# An antibody Fv against a mycobacterial carrier domain

## The starting interface

The starting design was an antibody Fv set against the helices of a carrier domain-containing protein from Mycobacteriaceae, possibly one domain of a larger protein. All structures and changes in binding came from computation, not measurement.

Target: MAAIEERMNAIMLTIIRKRTPTADVGDFDKPIYDLDMDSLDVVDLSQALEKEFGVEADLDRVADCDTPSDIGSYFRKLIGSL

Starting design: VH: QVQLQESGPGLVKPSETLSLTCTVSGFSLSKAALHWVRQAPGKGLEWLGVIILRGFTEYNTPFTSRLTISVDTSKNQFSLKLSSVTAADTAVYYCARVDDNGLDHWGQGTLVTVSS VL: EIVLTQSPDFQSVTPKEKVTITCRASQSVDDDLHWYQQKPDQSPKLLIKHVSELASGIPSRFSGSGSGTDFTLTINSLEAEDAATYYCQQSDSFILTFGQGTKLEIK

Backbone model:
Amino acid sequence: MAAIEERMNAIMLTIIRKRTPTADVGDFDKPIYDLDMDSLDVVDLSQALEKEFGVEADLDRVADCDTPSDIGSYFRKLIGSL
Amino acid sequence: QVQLQESGPGLVKPSETLSLTCTVSGFSLSKAALHWVRQAPGKGLEWLGVIILRGFTEYNTPFTSRLTISVDTSKNQFSLKLSSVTAADTAVYYCARVDDNGLDHWGQGTLVTVSS
Amino acid sequence: EIVLTQSPDFQSVTPKEKVTITCRASQSVDDDLHWYQQKPDQSPKLLIKHVSELASGIPSRFSGSGSGTDFTLTINSLEAEDAATYYCQQSDSFILTFGQGTKLEIK
Repeated sequence: MAAIEERMNAIMLTIIRKRTPTADVGDFDKPIYDLDMDSLDVVDLSQALEKEFGVEADLDRVADCDTPSDIGSYFRKLIGSL
Repeated sequence: QVQLQESGPGLVKPSETLSLTCTVSGFSLSKAALHWVRQAPGKGLEWLGVIILRGFTEYNTPFTSRLTISVDTSKNQFSLKLSSVTAADTAVYYCARVDDNGLDHWGQGTLVTVSS
Repeated sequence: EIVLTQSPDFQSVTPKEKVTITCRASQSVDDDLHWYQQKPDQSPKLLIKHVSELASGIPSRFSGSGSGTDFTLTINSLEAEDAATYYCQQSDSFILTFGQGTKLEIK
């Protein structure tokens, strides 16, 4: 797994585990709200990734993501477009 | 206009470290990723790695133990160091930049020959 | 690692004819597939980005199509200046890969 991908997953797990402490990367295909996250948690997740990688996310695009994997895919494209 | 220019020694001895710089202009280093790609004579393109914002790096798997990519924003320079070179590392080395849509800016390339 | 396999490796083509080059990915790369042209002793040049979007200054005789794992570059009426090697490249991973290349020559 690419080093940037591992870092991205670690950041997402840190936020997700505030709601679902047993969460792991295998849970990233689950719906976000099944991981006990609300819309404010999703904003926190997006902001953590923006800060770490120095990118700007469109909150409407983030809100359209159903799973952590979808958020990861969106941020991968943002980071790779730099 | 974006400009990229590779520079470094044309000849490197086996087992030594290949060291190249890419001097850039025409874009903000605080918002740029820079890629290194090489091409052995008569062969295809081989992606080596990237440095992105905040200094995060990603290296192609065969190079993870030998390759270092870095940036010096005060000099508008990116650097590549490849240690323990062999004849297989003889290639034209390019720096290249993504601007939202693939690698759309390339340097002219610099040939590095690894020979005794 | 995402492997990109181009077909054919080499093609000799008559001017004004249509040329098709394919690129197959070992796994889905979504629409993160790009095409480059490289003429002898020159740097690669971006032709097509995101499957089908022409890069700036690229003639309309070039087009791209496909999705997921199967992609095509088409030159609708080959010009002599199009003799070059063509590469596909994926950016769906942070580890980028190129196809092995397709060399076009003029008959």

Antibody residues are marked HC (heavy chain) or LC (light chain) and numbered sequentially along each chain. Unmarked residues are the target's.

In CDR-H2, HC Ile52, HC Leu53 and HC Phe56 covered a largely hydrophobic patch around Ile4, Phe53 and Leu82, while HC Glu58 hydrogen-bonded to the target's N-terminal backbone. LC Phe94 lay across the first and last helices, and three CDR-L1 aspartates paired with Lys77. Each mutant was built on the best design so far, called the template.

## CDR-H2 and CDR-L3 around Glu52 and Ile4

HC p.Phe56Asn replaced a ring that rested on Ile4, Glu52 and Phe53. The mutant was expected to bind more tightly and became the template. The asparagine kept the Phe53 contact and hydrogen-bonded to both the backbone and side chain of Glu52. An amide probably suited this charged edge of the patch better than a ring.

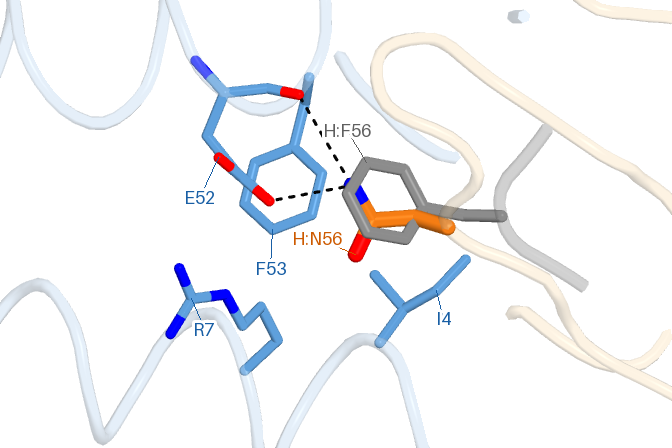
HC p.Phe56Asn beside Ile4, Arg7, Glu52 and Phe53, with the old side chain gray, the new one orange and target residues blue. In every panel, a dashed line is a polar contact in that particular model; the discussion ignores those that don't recur across predictions.

HC p.Arg54His/LC p.Phe94Tyr changed an arginine touching Glu52 and a phenylalanine touching Ala2, Ile4, Glu5, Arg76 and Ile79. In the prediction this mutant outperformed the template, and both substitutions were kept. The histidine hydrogen-bonded to the Glu52 backbone, the tyrosine retained every contact except Ile79, and LC Asp92 gained salt bridges to Arg76 and Lys77. These polar contacts may explain the gain, though neither substitution could be credited alone.

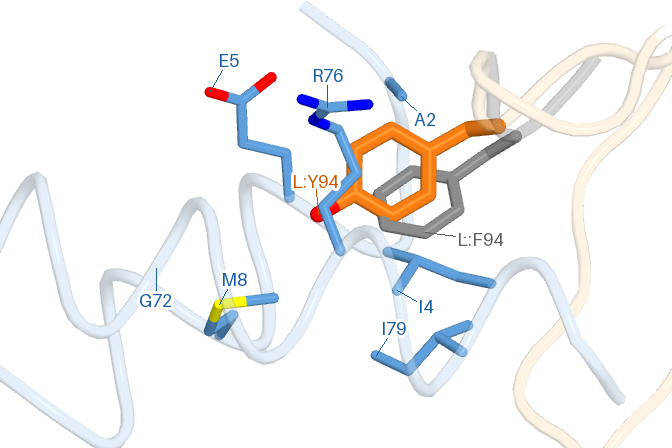
LC p.Phe94Tyr among Ala2, Ile4, Glu5, Arg76 and Ile79.

HC p.His54Ile/LC p.Tyr94Phe removed the histidine bonded to Glu52 and the hydroxyl of the ring beside Glu5 and Arg76. Computed binding came out weaker than for the template. The phenylalanine regained Ile79, but the isoleucine found no lasting partner and LC Asp92 lost Lys77. Losing a polar side chain at HC 54 may have mattered, but the two effects were not separated.

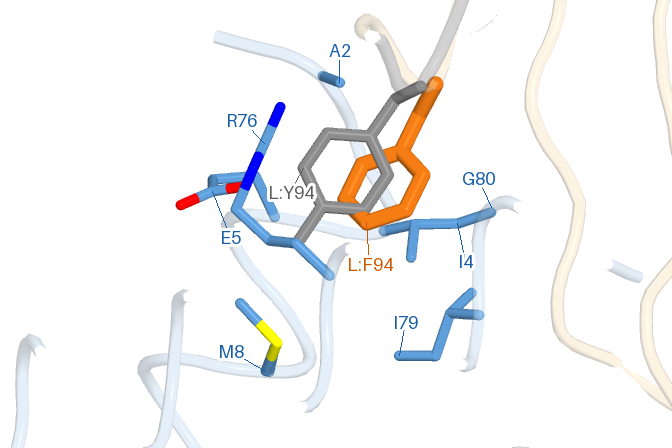
LC p.Tyr94Phe near Ile4, Glu5, Arg76 and Ile79.

## CDR-H2 over Phe53 and Leu82

HC p.Ile52Tyr enlarged a side chain lying against Phe53 and Leu82. With it in place, the antibody was predicted to bind far worse. The mutant could not be placed reliably on the target, perhaps because the ring was too large for the space.

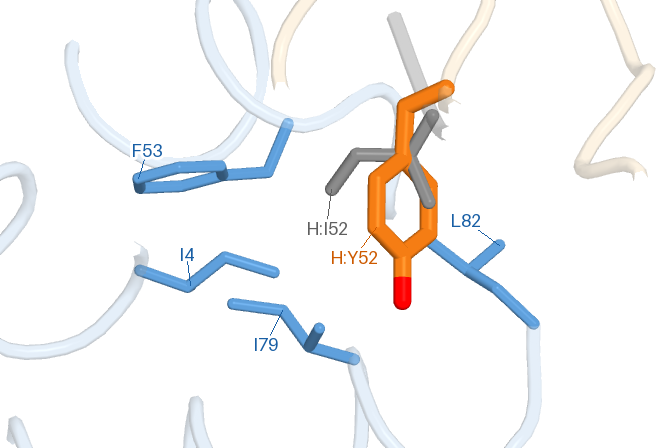
HC p.Ile52Tyr laid onto the template's pose, with Ile4, Phe53, Ile79 and Leu82.

HC p.Asn56Phe restored the original ring where asparagine bonded to Glu52 and touched Phe53. This greatly hindered modelled binding. The ring contacted Arg7, Glu52 and Phe53 without hydrogen bonding, and HC Glu58 lost its bonds to the Ala3 and Ile4 backbone. Both directions of this exchange thus suggested that Glu52 preferred a polar partner.

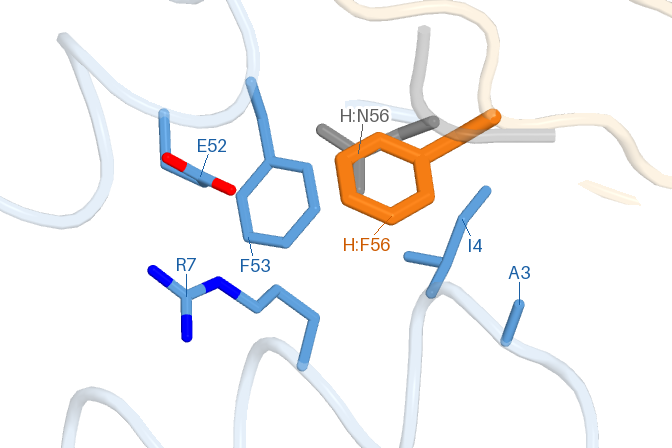
HC p.Asn56Phe beside Arg7, Glu52 and Phe53.

HC p.Leu53Pro replaced a leucine resting on Phe53 and Gly54. Our model suggested greatly enhanced recognition, and this mutant became the template. Proline sat against Gly54 and Leu82, HC Ile52 reached Ile79, and HC His54 traded Glu52 for Gly54 and a hydrogen bond to the Lys51 backbone. HC His35 lost its bond to Leu82. Proline restricts the backbone and may have held the loop in a better-fitting shape.

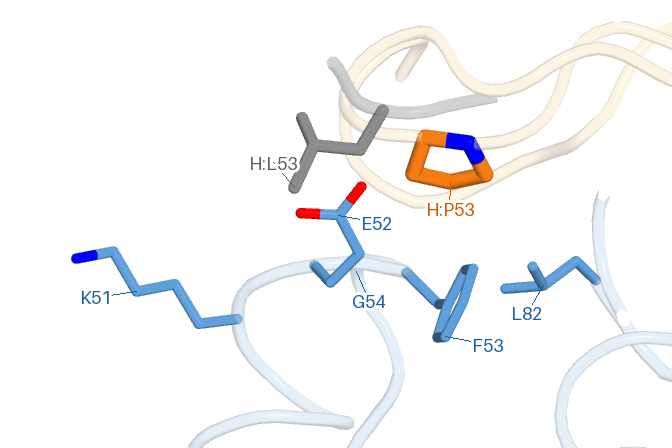
HC p.Leu53Pro with Lys51, Phe53, Gly54 and Leu82.

## CDR-L3 and the heavy-chain loops along the terminal helices

HC p.Pro53Thr/LC p.Tyr94Trp altered the proline on Gly54 and Leu82 and the tyrosine spanning Ala2, Ile4, Glu5, Arg76 and Ile79. The mutant was expected to bind much less tightly. Threonine kept only Gly54, which HC His54 no longer touched. Tryptophan added Met8 and a hydrogen bond to Glu5, apparently too little to compensate.

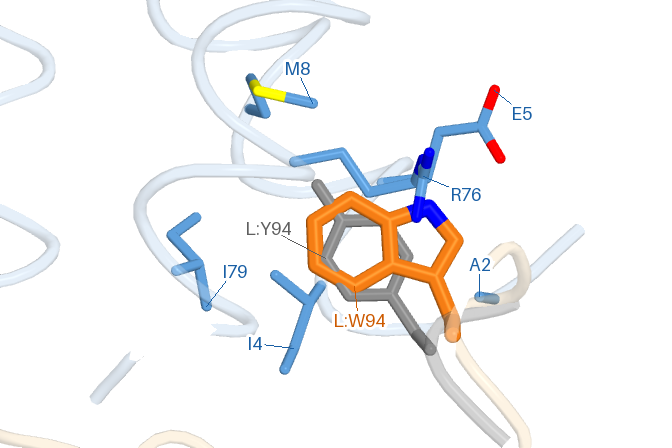
LC p.Tyr94Trp in the double mutant, with Ile4, Glu5, Met8 and Arg76.

LC p.Tyr94Trp alone replaced the same helix-spanning tyrosine. It performed worse than the template in the prediction. Tryptophan kept all the old partners and added Met8, so the contacts did not explain the loss. The drop was smaller than for the double mutant, suggesting that the threonine had carried its own cost.

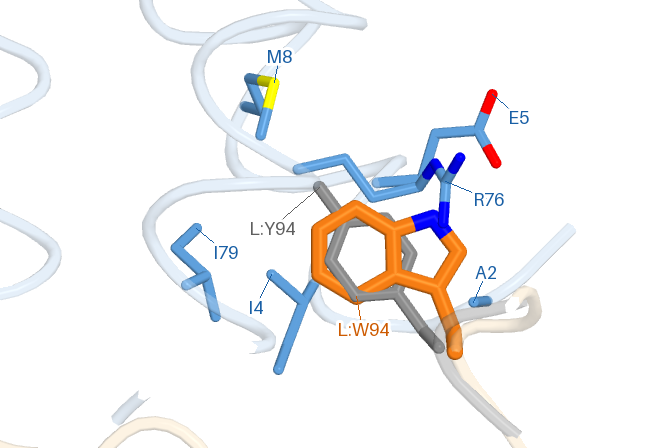
LC p.Tyr94Trp alone, with Ile4, Glu5, Met8, Arg76 and Ile79.

HC p.Asp100Gln/LC p.Asp92Tyr exchanged two aspartates, the first without a stable partner and the second salt-bridged to Arg76. Computed binding came out about equal, and the template was retained. Glutamine grazed Ser81. Tyrosine lay against Arg76 and preserved the backbone hydrogen bond to it, while LC Asp32 took over the salt bridge, which may have evened things out.

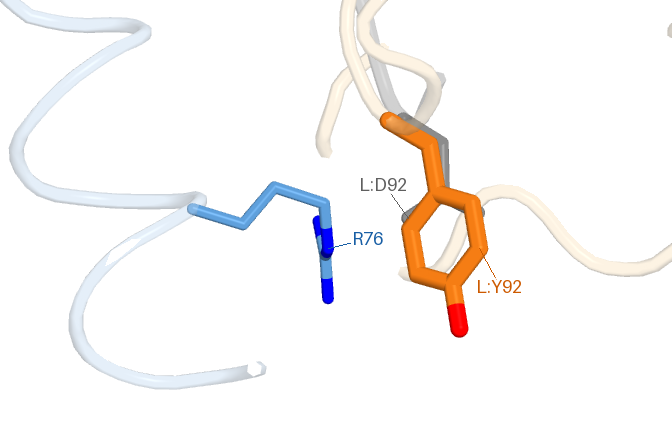
LC p.Asp92Tyr beside Arg76.

## CDR-H2 between the target's two termini

HC p.Pro53Ala removed the ring that met Gly54 and Leu82. On the model's evidence, this mutant plausibly bound far worse. Alanine touched Phe53 instead, HC Ile52 lost Ile79, and HC His54 lost Gly54. Small size was apparently no substitute for proline's shape and constraint.

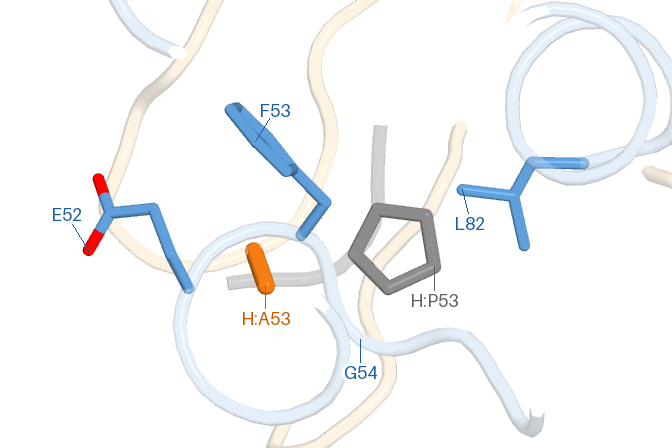
HC p.Pro53Ala near Phe53, Gly54 and Leu82.

HC p.Ile52Met changed the isoleucine now nestled among Ile4, Phe53, Ile79 and Leu82. It strongly hindered predicted binding. Methionine kept the other partners but lost Phe53, while HC Asn56 picked up Arg7. A compact, branched side chain probably filled this hollow better than a long, flexible one.

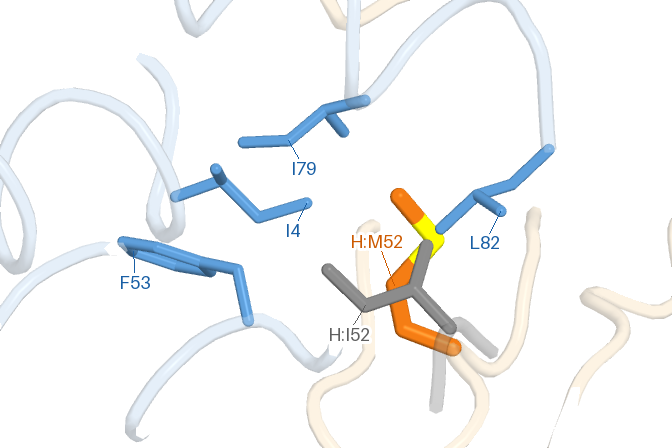
HC p.Ile52Met among Ile4, Phe53, Ile79 and Leu82.

HC p.Glu58Phe replaced the glutamate that lay along Ala2, Ala3 and Ile4 and bonded to the backbone of the last two. Our model suggested severely impaired recognition. No dependable pose emerged. Backbone NH groups at the start of a helix suit a carboxylate, and a phenyl ring presumably could not satisfy them.

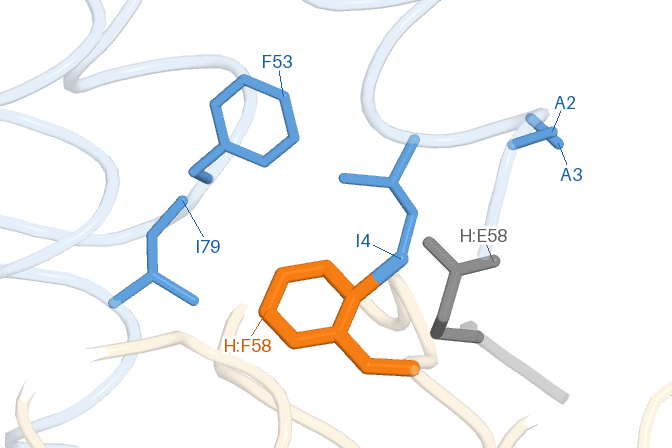
HC p.Glu58Phe beside Ala2, Ala3 and Ile4.

HC p.Pro53His put an imidazole where proline touched Gly54 and Leu82. The antibody was expected to bind far less tightly. Histidine contacted Phe53 and Gly54, as leucine had. HC His35 regained Leu82, but HC Ile52 lost Ile79 and HC His54 lost Lys51 and Gly54, again suggesting that proline positioned its neighbours.

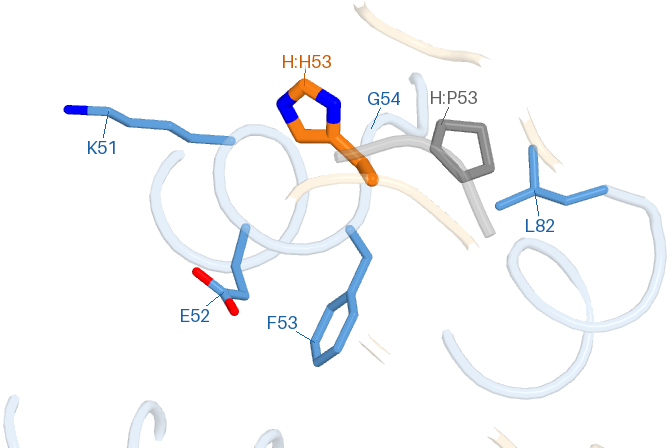
HC p.Pro53His with Lys51, Phe53, Gly54 and Leu82.

HC p.Pro53Thr/p.Glu58Trp changed both the proline on Gly54 and Leu82 and the glutamate holding the N-terminal backbone. Its computed performance fell far below the template's. The pose was too uncertain to read contacts from. Loop shape and hydrogen bonding may both have suffered, in unknown proportions.

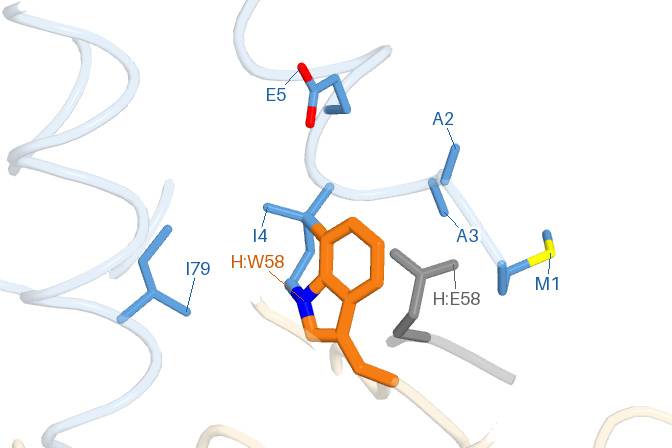
HC p.Glu58Trp near Met1, Ala2, Ala3 and Ile4.

HC p.Ile52Tyr was tried again on the proline-containing template, where isoleucine touched Ile4, Phe53, Ile79 and Leu82. Predicted binding came out much weaker. Once more there was no trustworthy pose, consistent with a hollow too tight for tyrosine in either background.

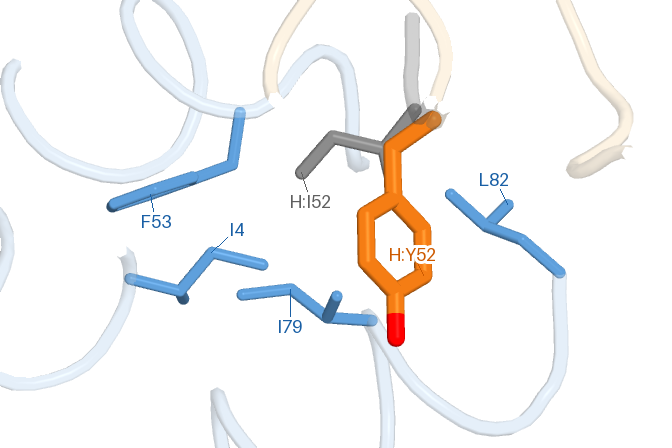
HC p.Ile52Tyr overlaid on the template's pose, among Ile4, Phe53, Ile79 and Leu82.

HC p.Glu58Leu swapped the carboxylate bonded to Ala3 and Ile4 for a hydrocarbon of similar size. As modelled, the mutant plausibly bound far worse. Leucine touched Met1 and Ile4 but made no hydrogen bonds, and CDR-H2 lost packing elsewhere, although other parts of the antibody gained polar contacts. This pointed to the missing carboxylate, beyond bulk alone, as the problem at HC 58.

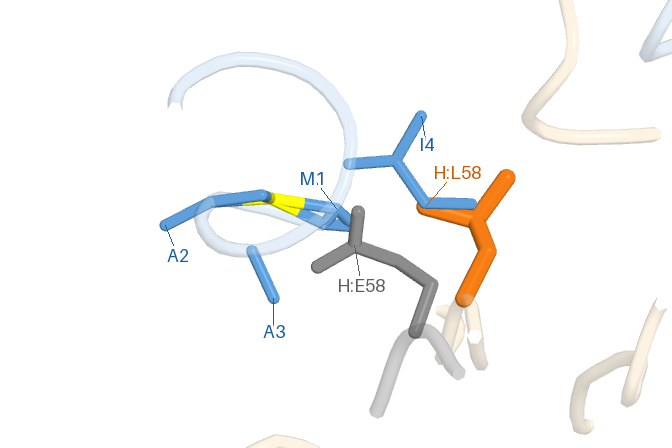
HC p.Glu58Leu beside Met1, Ala2, Ala3 and Ile4.

## CDR-H1 beside Leu82

HC p.Ala32Tyr enlarged a residue that only brushed Leu82. It hindered binding in the model. Tyrosine made no closer contact, and a hydrogen bond to the Glu52 backbone passed from HC Asn56 to HC His54. These small shifts did not clearly explain the loss.

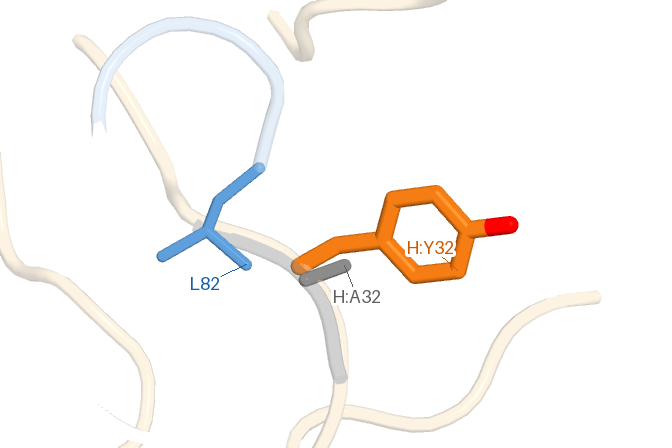
HC p.Ala32Tyr next to Leu82.

## The whole interface

The best design carried HC p.Leu53Pro/p.Arg54His/p.Phe56Asn and LC p.Phe94Tyr. It was predicted to bind far better than the starting design, with a confidently modelled interface.

Final design: VH: QVQLQESGPGLVKPSETLSLTCTVSGFSLSKAALHWVRQAPGKGLEWLGVIIPHGNTEYNTPFTSRLTISVDTSKNQFSLKLSSVTAADTAVYYCARVDDNGLDHWGQGTLVTVSS VL: EIVLTQSPDFQSVTPKEKVTITCRASQSVDDDLHWYQQKPDQSPKLLIKHVSELASGIPSRFSGSGSGTDFTLTINSLEAEDAATYYCQQSDSYILTFGQGTKLEIK

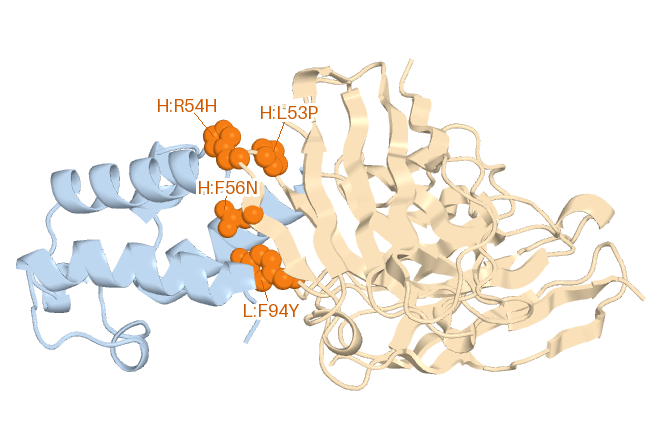
The final complex, with the target pale blue, the antibody pale orange and side chains that differ from the start as orange spheres.

The predictions favored an interface carried by CDR-H2. They called for a compact, branched isoleucine at HC 52 among Ile4, Phe53, Ile79 and Leu82, and proline at HC 53 against Gly54 and Leu82. Around that core they preferred hydrogen-bonding side chains: asparagine at HC 56 for Glu52, and glutamate at HC 58 for the Ala3 and Ile4 backbone. Histidine at HC 54 and tyrosine at LC 94 were favored as a pair. LC Asp32 and LC Asp92 met Lys77 and Arg76, although LC Asp92 appeared replaceable in one double mutant.

The predictions argued most strongly against longer or bulkier side chains at HC 52, giving up proline at HC 53, phenylalanine at HC 56 and hydrophobic residues at HC 58. They also disfavored extra bulk at LC 94 and HC 32, even where it added a contact.